The binder, an antibody Fv, covers a patch of strands and adjoining loops on a PaaI family thioesterase from the Terrabacteria group. This surface mixes acidic residues, arginines and exposed leucines.

Target sequence: MTTPTTTSAGPRLDRDSLEDASAFVRAAGLIIDEVTDSRVTGHMDLGPDHLTPWGIVHGGVYSTAVESAASLGASTAVRGRGEVAVGLTNTTHYFRSLAAGRVLVEATALYQGRTQQLWRVDITDETGRLIAHGEVRLQNVAGVSRT

Starting heavy and light chains: VH: DVQLQESGPSLVKPSQTLSLTCSVTGDSVSNGYWSWIRKFPGNRLEYMGYVYYDGDIDYNPSLKSRISITRDTSKNQYYLDLNSVTTEDTATYYCANLVKDYWGQGTLVTVSA VL: DIVLTQSPATLSVTPGNSVSLSCRASQSITRRLHWYQQKSHESPRLLIKYANERLSGIPSRFSGSGSGTDFTLSINSVETEDFGMYFCQQNVQQPLTFGGGTKLEIK

The two are predicted to dock like this:
């Protein structure tokens, strides 16, 4: 478990928060559309930069989106208590191959306890078919201010 | 340029099978999502089904016992068969790729004795 | 099935005026709501995808808004080429469904 280190203003917890992430997180291409305490939606426009050598989207793209969406929602839910949520486990299952196109990401809270949260994340194609399903367990931890 | 063109009969008798062909040029039916949509008199649109790039099929449950969508990748065509038609199946039929916004011109099929 | 209810069924407008067309979903469809235009003797054409993403080549007078169950297509300063049918469509789950349409006609 890692406690996040933030700038003096703290991490962004809005639709644009992933723009401040590292090059690795940004490379997955998750664009956040809506954020609430219990739900995060977004999308990815998948293409050549996401492919394995076999010509299908790398599963790591989906698991990265699962982690990012769940972490954003979970941290949004606890920021009023001065906390952030840090991922403990990410289990992501892949059901269908894609080579290109838009996928939709929907993260919803399944359990939001005092110290831990569980989030479900579904990734679907533009016809509504399930592409990947993930679950992320997170721990709520005290936020850290930069000095 | 991508073109989709429906072809088939304009008149079908009740209880028969309505069969339509969509011919695609400029893109491959092995890529993406290829559908049949119909527009009834009175301007109601109905999604009928998809054939997917991997050959998988999805049908509107309201038609599931009567509908078949197939494709022939060597001819770059996909097909609609609708069994046991009634006058309520009278509509303009479109082939379409909804994701890329490709549509055929539509073909009116009348079901009449 | 997700039912999309469009209102009004017919909207009469003088060119140059602005209008709003409504689409309501029977359950949340997030932002997976798409707007099509169909003019007389033409095939449908996608105007707006995912509630507010205008397609390339669509005039800026068209805009979309909404999320969840309530969605609006707005046309600022309607032009004569805008008259025709407008349909909303959802792709959050199968079967894909369309709204009943709004006819935009000259007043």
């Amino acid at each position: 478990m890692t406690t996040p280190t933030t700038t003096s203003a703290g991490p962004r917890l809005d639709r644009d928060s992933l723009e401040d992430a590292s090059a690795f997180v940004r490379a997955a291409g998750l664009i956040i559309d809506e954020v609430t305490d219990s739900r995060v939606t977004g999308h990815m426009d998948l293409g050549p930069d996401h492919l394995t050598p076999w010509g299908i989207v790398h599963g790591g793209v989906y698991s990265t989106a699962v982690e990012s969406a769940a972490s954003l929602g979970a941290s949004t839910a606890v920021r009023g208590r001065g906390e952030v949520a840090v991922g403990l486990t990410n289990t992501t299952h892949y059901f269908r191959s894609l080579a290109a196109g838009r996928v939709l990401v929907e993260a919803t809270a399944l359990y939001q306890g005092r110290t831990q949260q569980l989030w479900r994340v579904d990734i679907t194609d533009e016809t509504g078919r399930l592409i990947a399903h993930g679950e992320v367990r997170l721990q709520n931890v005290a936020g850290v201010s930069r000095t | 340029d991508v073109q989709l063109q429906e072809s088939g009969p304009s008149l079908v008798k009740p209880s028969q099978t309505l069969s339509l062909t969509c011919s695609v040029t400029g893109d491959s039916v092995s890529n993406g999502y290829w559908s049949w949509i119909r527009k009834f008199p009175g301007n109601r649109l109905e999604y009928m089904g998809y054939v997917y790039y991997d050959g998988d099929i999805d049908y509107n449950p309201s038609l599931k016992s009567r509908i078949s969508i197939t494709r022939d990748t060597s001819k770059n065509q996909y097909y609609l068969d609708l069994n046991s038609v009634t006058t309520e199946d009278t509509a303009t039929y479109y082939c379409a790729n909804l994701v890329k916004d490709y549509w055929g011109q539509g073909t009116l099929v009348t079901v009449s004795a | 099935d997700i039912v999309l209810t469009q209102s009004p069924a017919t909207l009469s407008v003088t060119p140059g005026n602005s209008v709003s067309l409504s689409c309501r979903a029977s359950q949340s469809i997030t932002r997976r709501l798409h707007w099509y235009q169909q003019k007389s003797h033409e095939s449908p054409r996608l105007l707006i995808k995912y509630a507010n993403e205008r397609l390339s080549g669509i005039p800026s007078r068209f805009s979309g808004s909404g999320s969840g169950t309530d969605f609006t297509l707005s046309i600022n300063s309607v032009e004569t080429e805008d008259f025709g049918m407008y349909f909303c469509q959802q792709n959050v789950q199968q079967p894909l469904t369309f709204g009943g349409g709004t006819k935009l006609e000259i007043k």

Numbering runs sequentially along each chain, without an antibody scheme. Residues marked heavy or light are the binder's, and all others are the target's. Both antibody chains meet the loop from Asp125 to Arg129. The heavy chain also reaches Ser97 and Leu98, while the light chain lies across the strands bearing Asp33, Arg102 and Leu104. All structures and binding effects here are computed, and none has been tested experimentally.

## Variant 1

Together, heavy D56Y, light R31L and light Y50F are predicted to hurt badly. They remove heavy Asp56's salt bridge to Arg129, the arginine lying against acidic Asp33 and Glu34, and the hydroxyl that light Tyr50 offers Glu126. No reliable pose emerges, so new contacts are unknown and no single edit can be blamed.

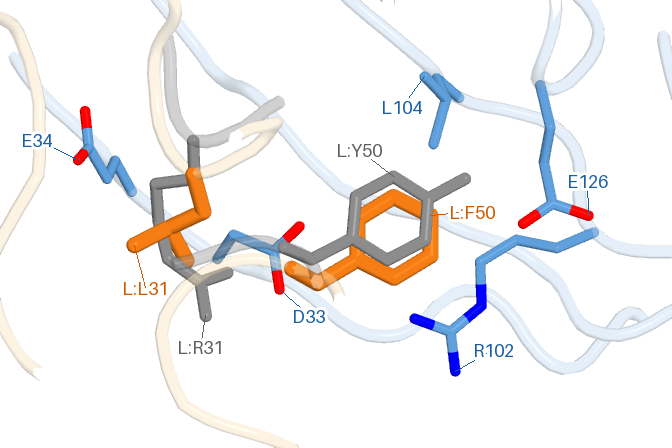
Light Y50F and R31L near Asp33, Glu34, Arg102, Leu104 and Glu126, with old side chains gray, new ones orange and target residues blue. These views use one predicted model apiece and draw its polar contacts as dashes; the text follows the consensus of the predictions, so the two can differ.

## Variant 2

Heavy V99I with light Y50N and N91F appears strongly unfavorable to predicted binding. All three original residues touch Glu126, and light Tyr50 and Asn91 hydrogen bond to its side chain and backbone respectively. Disturbing this cluster may be costly, but the model finds no dependable placement to inspect.

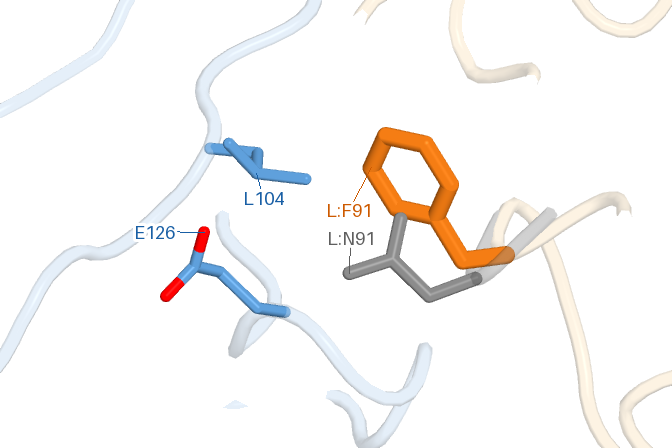
Light N91F near Leu104 and Glu126.

## Variant 3

Tested alone, light Y50R is expected to come out far behind the running best. This CDR-L2 tyrosine rests against Arg102 and Leu104 while hydrogen bonding to Glu126. Arginine could in principle pair with glutamate, but it lacks the aromatic ring and brings positive charge toward Arg102. The pose is too uncertain to confirm either explanation.

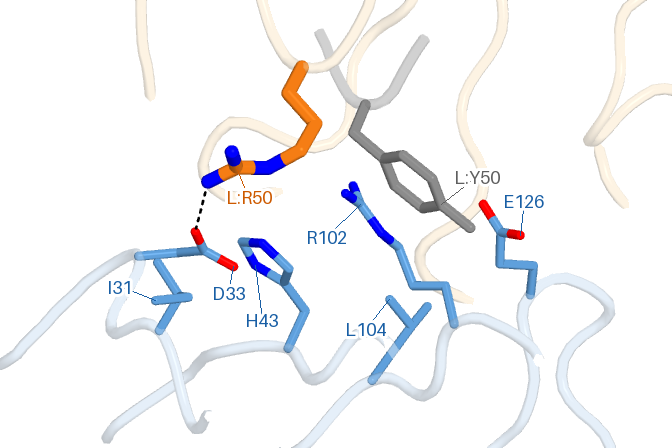
Light Y50R near Asp33, Arg102, Leu104 and Glu126.

## Variant 4

The light N91S edit seems to help in the model, and it becomes part of the running best. In CDR-L3, asparagine hydrogen bonds to the Glu126 backbone, whereas serine only grazes Glu126, Thr127 and Gly128. The contacts do not explain the gain, though a smaller side chain may accommodate the target loop more easily.

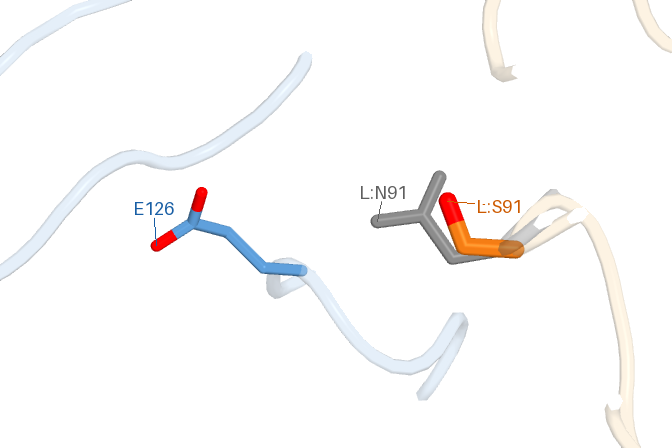
Light N91S beside Glu126.

## Variant 5

Placed in the running best, heavy Y33F, heavy D56G and light Y50F look very unfavorable to computed binding. Both rings survive, but lose their hydroxyls, one near Asp125 and Thr127 and the other bonded to Glu126. Glycine also removes heavy Asp56's salt bridges to Arg96 and Arg129. The polar losses are plausible culprits, although no trustworthy pose results.

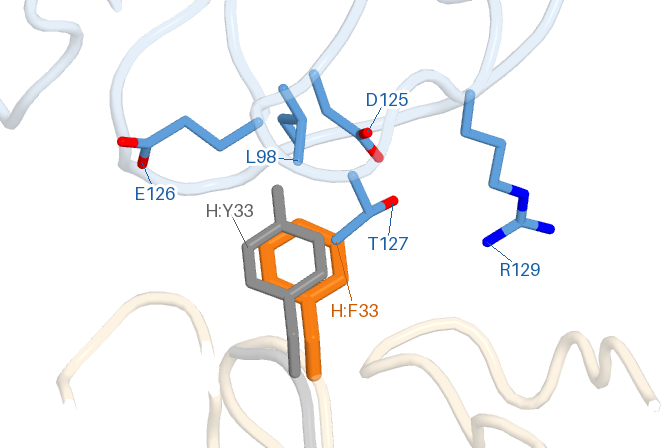
Heavy Y33F near Asp125, Thr127 and Arg129.

## Variant 6

A variant with heavy V99I, light R32L and light S91A is predicted to trail the running best by a wide margin. Isoleucine keeps the contact with Glu126, and alanine, like serine, only brushes the loop. Leucine still meets Leu104 but cannot make light Arg32's hydrogen bonds to Thr124 and the Asp125 backbone. That is the clearest change, though it is not tested separately.

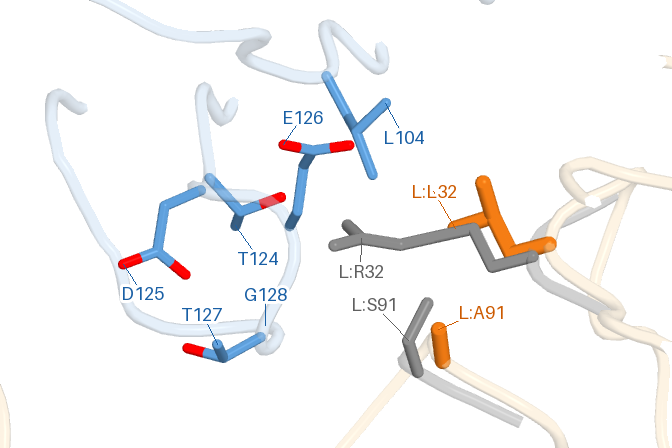
Light R32L and S91A near Leu104 and the stretch from Thr124 to Gly128.

## Variant 7

The light Y50Q edit seems to hurt modelled binding severely. Glutamine just reaches Arg102, giving up tyrosine's contact with Leu104 and its hydrogen bond to Glu126. A new bond from light Ser91 to the Glu126 backbone does not compensate. Polarity alone appears insufficient here, where tyrosine supplies both a broad face and a well-placed donor.

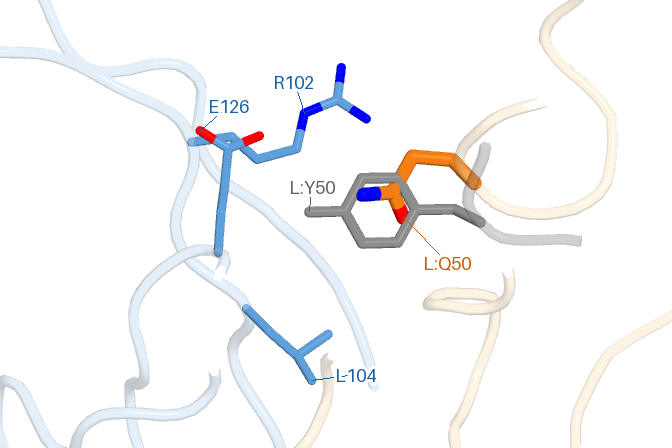
Light Y50Q near Arg102, Leu104 and Glu126.

## Variant 8

Heavy Y52D with light R32Q and Q94R is predicted to favor binding, and all three edits are carried forward. In CDR-H2, heavy Asp52 trades tyrosine's contacts with Thr127 and Arg129 for salt bridges to Arg96 and Arg129, while heavy Asp54 loses its bridge to Arg129. Light Gln32 keeps the Leu104 contact without arginine's hydrogen bonds. Light Arg94 gives up a bond to the Thr127 backbone and lies against Thr127 and Arg129, despite the like charge.

Nearby, heavy Tyr50 gains a hydrogen bond to Thr127, light Leu96 meets that residue, and light Ser91 bonds backbone to backbone with Gly128. Better charge matching and a snugger loop may both contribute, but no edit can take sole credit.

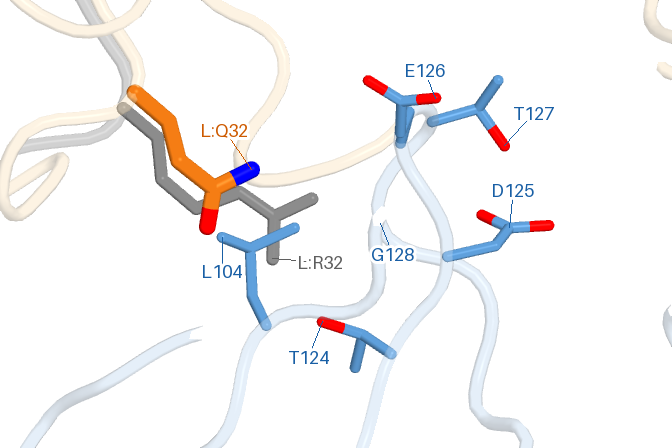
Light R32Q near Leu104, Thr124 and Asp125.

## Variant 9

Light V92Y is expected to come out ahead, and it joins the running best. Valine in this CDR-L3 position scarcely reaches Gly128, whereas tyrosine extends to Glu106 on a strand, resting against it and forming a hydrogen bond. Light Thr30 also gains contact with Thr41, and heavy Asp56 with Arg96. The likely benefit is a wider footprint, with a hydroxyl suited to the carboxylate it finds.

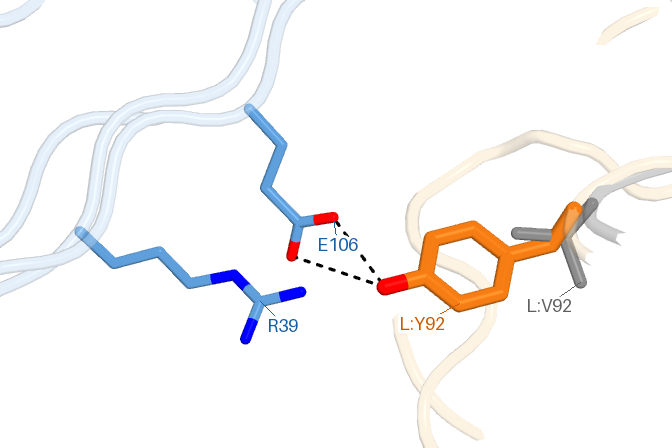
Light V92Y near Arg39 and Glu106.

## Variant 10

Heavy Y33G, heavy Y50I and light R94S together seem to do great harm to predicted binding. Glycine abandons heavy Tyr33's hydrogen bond to Asp125 and its contact with Thr127. Isoleucine touches Thr127 but cannot hydrogen bond to it, and serine withdraws from Thr127 and Arg129. Heavy Asp52 now sits near the like-charged Asp125. The combination probably leaves the loop poorly enclosed.

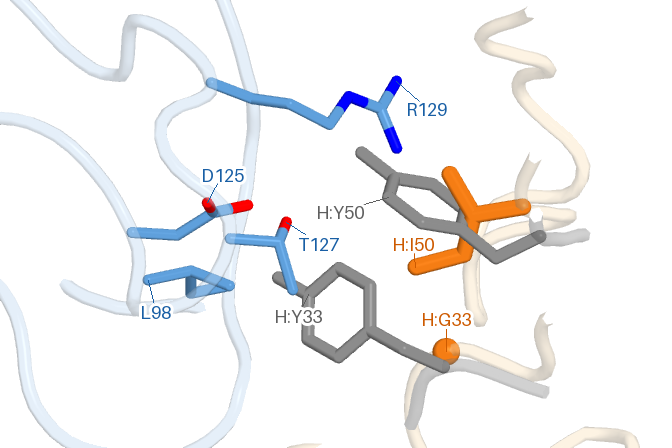
Heavy Y33G and Y50I near Asp125, Thr127 and Arg129.

## Variant 11

In the running best, heavy Y50W, heavy D54E and light R31H are computed to be highly unfavorable. The original residues hydrogen bond to Thr127 and form salt bridges with Arg96 and Asp33, respectively. Tryptophan is bulkier, glutamate longer, and histidine shorter and mostly neutral, so each could upset a pairing. Without a credible pose, this remains conjecture.

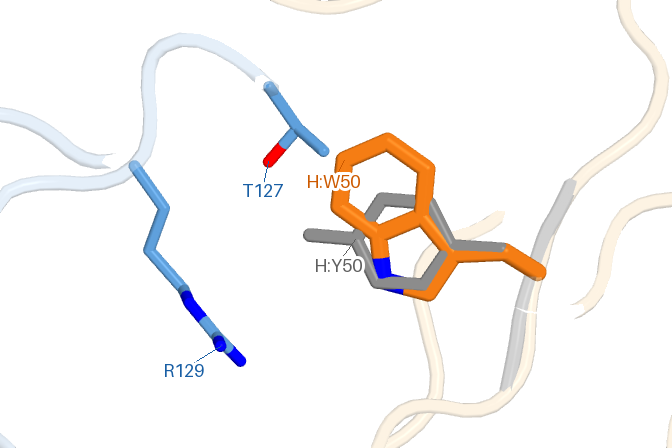
Heavy Y50W near Thr127 and Arg129, with the variant laid onto the earlier design's pose.

## Variant 12

Heavy Y53D is predicted to finish behind the running best. Tyrosine here lies against Leu98 and hydrogen bonds to Arg129 and the Ser97 backbone. Aspartate exchanges these for a salt bridge to Arg96, which heavy Asp52, Asp54 and Asp56 already engage. Another acid apparently adds less than the tyrosine provides.

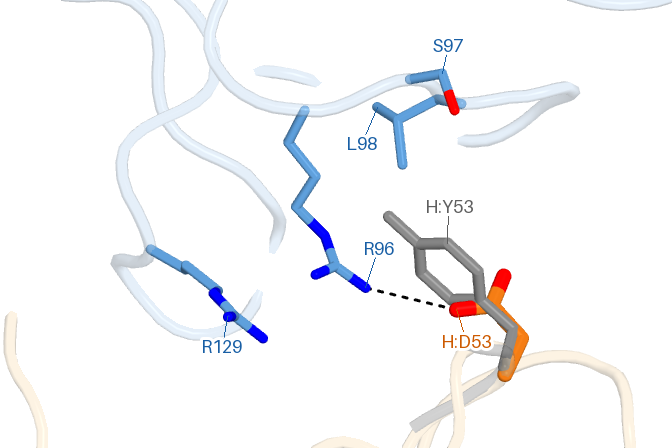
Heavy Y53D near Arg96, Ser97, Leu98 and Arg129.

## Variant 13

Light Q32R, Y92T and R94G seem to hurt considerably in the model. The restored arginine regains its hydrogen bonds to Thr124 and the Asp125 backbone. However, threonine loses Glu106, glycine retains only a faint touch on Thr127, and light Thr30 leaves Thr41. The recovered bonds do not appear to offset the shrinking of CDR-L3's footprint.

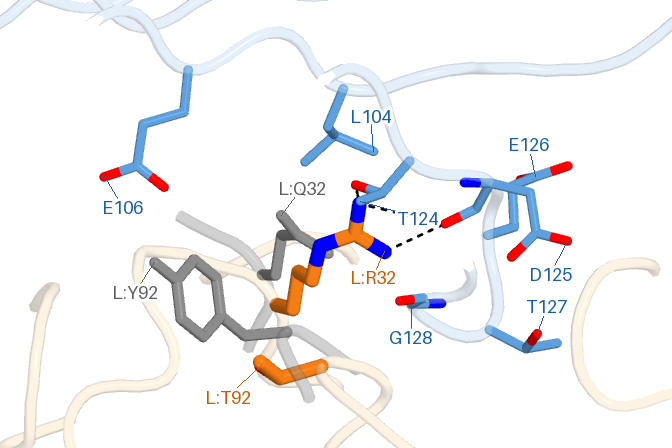
Light Q32R and Y92T near Leu104, Glu106, Thr124 and Asp125.

## Variant 14

Heavy Y53W with light T30S and Y50R appears very unfavorable to predicted binding. Tryptophan keeps the Leu98 contact but loses the bonds to Ser97 and Arg129, and serine loosens the contact with Thr41. Light Arg50 meets Leu104 and bridges to Asp33, but loses Glu126 and lies against the like-charged Arg102. This echoes the result for light Y50R alone, though the other edits may add to the cost.

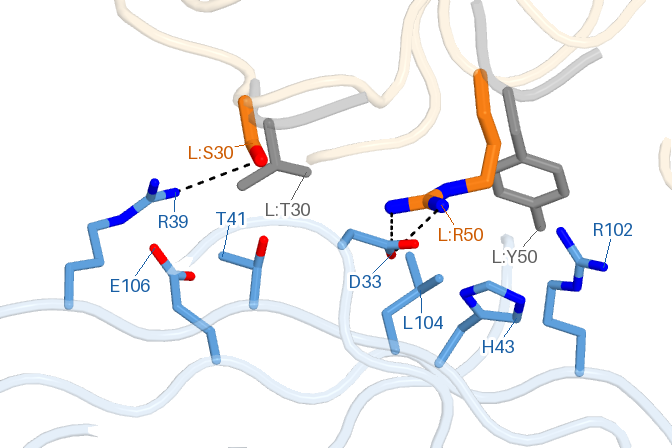
Light Y50R and T30S near Asp33, Thr41, Arg102 and Leu104.

## Variant 15

On its own, light S91Y is expected to fall far behind the running best. Tyrosine gains contact with Thr127, but the backbone hydrogen bond to Gly128 disappears and light Leu96 loses Thr127. New bonds from light Arg94 to Thr127 do not rescue it. The ring probably displaces the loop, consistent with the earlier gain from a smaller residue here.

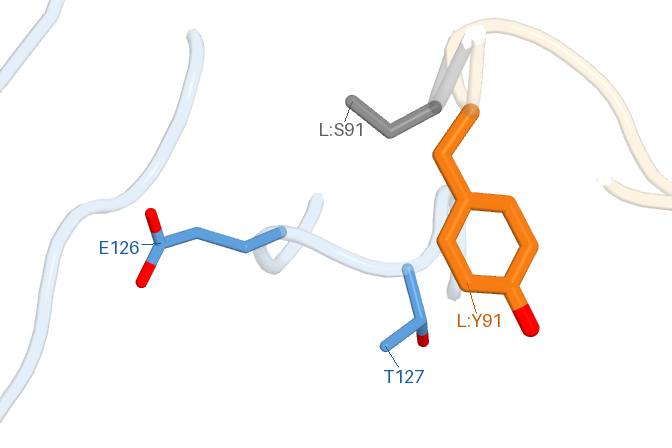
Light S91Y near Glu126 and Thr127.

## Variant 16

The light S28V edit seems to make little difference to computed binding and is not kept. Serine and valine both merely skim Arg39 from CDR-L1, suggesting a peripheral position. Heavy Asp56 loses its salt bridge to Arg129 without an evident penalty.

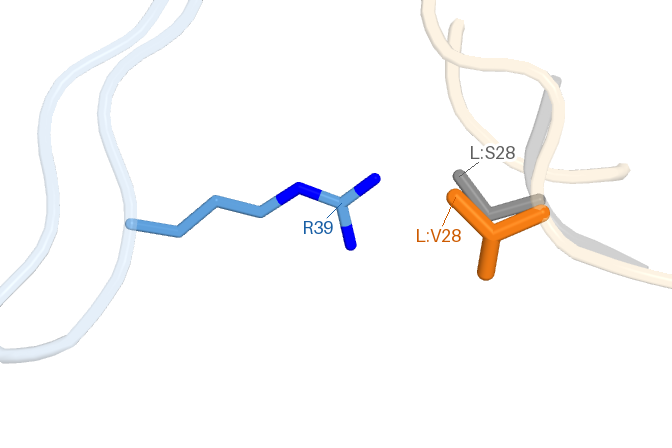
Light S28V beside Arg39.

## The resulting design

The overall best is variant 9, carrying heavy Y52D and light R32Q, N91S, V92Y and Q94R. It is predicted to bind far better than the starting design, with a confidently modelled interface.

Final heavy and light chains: VH: DVQLQESGPSLVKPSQTLSLTCSVTGDSVSNGYWSWIRKFPGNRLEYMGYVDYDGDIDYNPSLKSRISITRDTSKNQYYLDLNSVTTEDTATYYCANLVKDYWGQGTLVTVSA VL: DIVLTQSPATLSVTPGNSVSLSCRASQSITRQLHWYQQKSHESPRLLIKYANERLSGIPSRFSGSGSGTDFTLSINSVETEDFGMYFCQQSYQRPLTFGGGTKLEIK

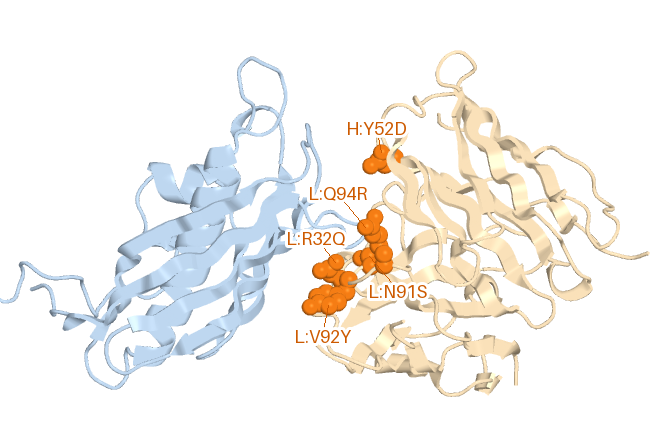
The whole final complex, with the target pale blue, the binder pale orange and side chains that differ from the start as orange spheres.

## What this target wants

The predictions favor tyrosines that combine surface contact with hydrogen bonding. The clearest cases are light Tyr50 against Arg102, Leu104 and Glu126, light Tyr92 at Glu106, and heavy Tyr53 at Ser97, Leu98 and Arg129. Heavy Tyr33 and Tyr50 play similar roles at Asp125 and Thr127, though they are only changed alongside other edits.

The favored design also matches charge locally. Aspartates at heavy 52, 54 and 56 face the Arg96 and Arg129 pair, light Arg31 meets Asp33, and light Glu53 meets Arg102. Light 91 does best with a small serine, whose backbone bonds to Gly128. Light Gln32 and Arg94 arrive with heavy Asp52, so their individual worth is unresolved.

The models argue against arginine or glutamine at light 50, a bulky ring at light 91, and trading heavy Tyr53 for another acid. They also disfavor stripping away the side chains that surround the loop from Asp125 to Arg129.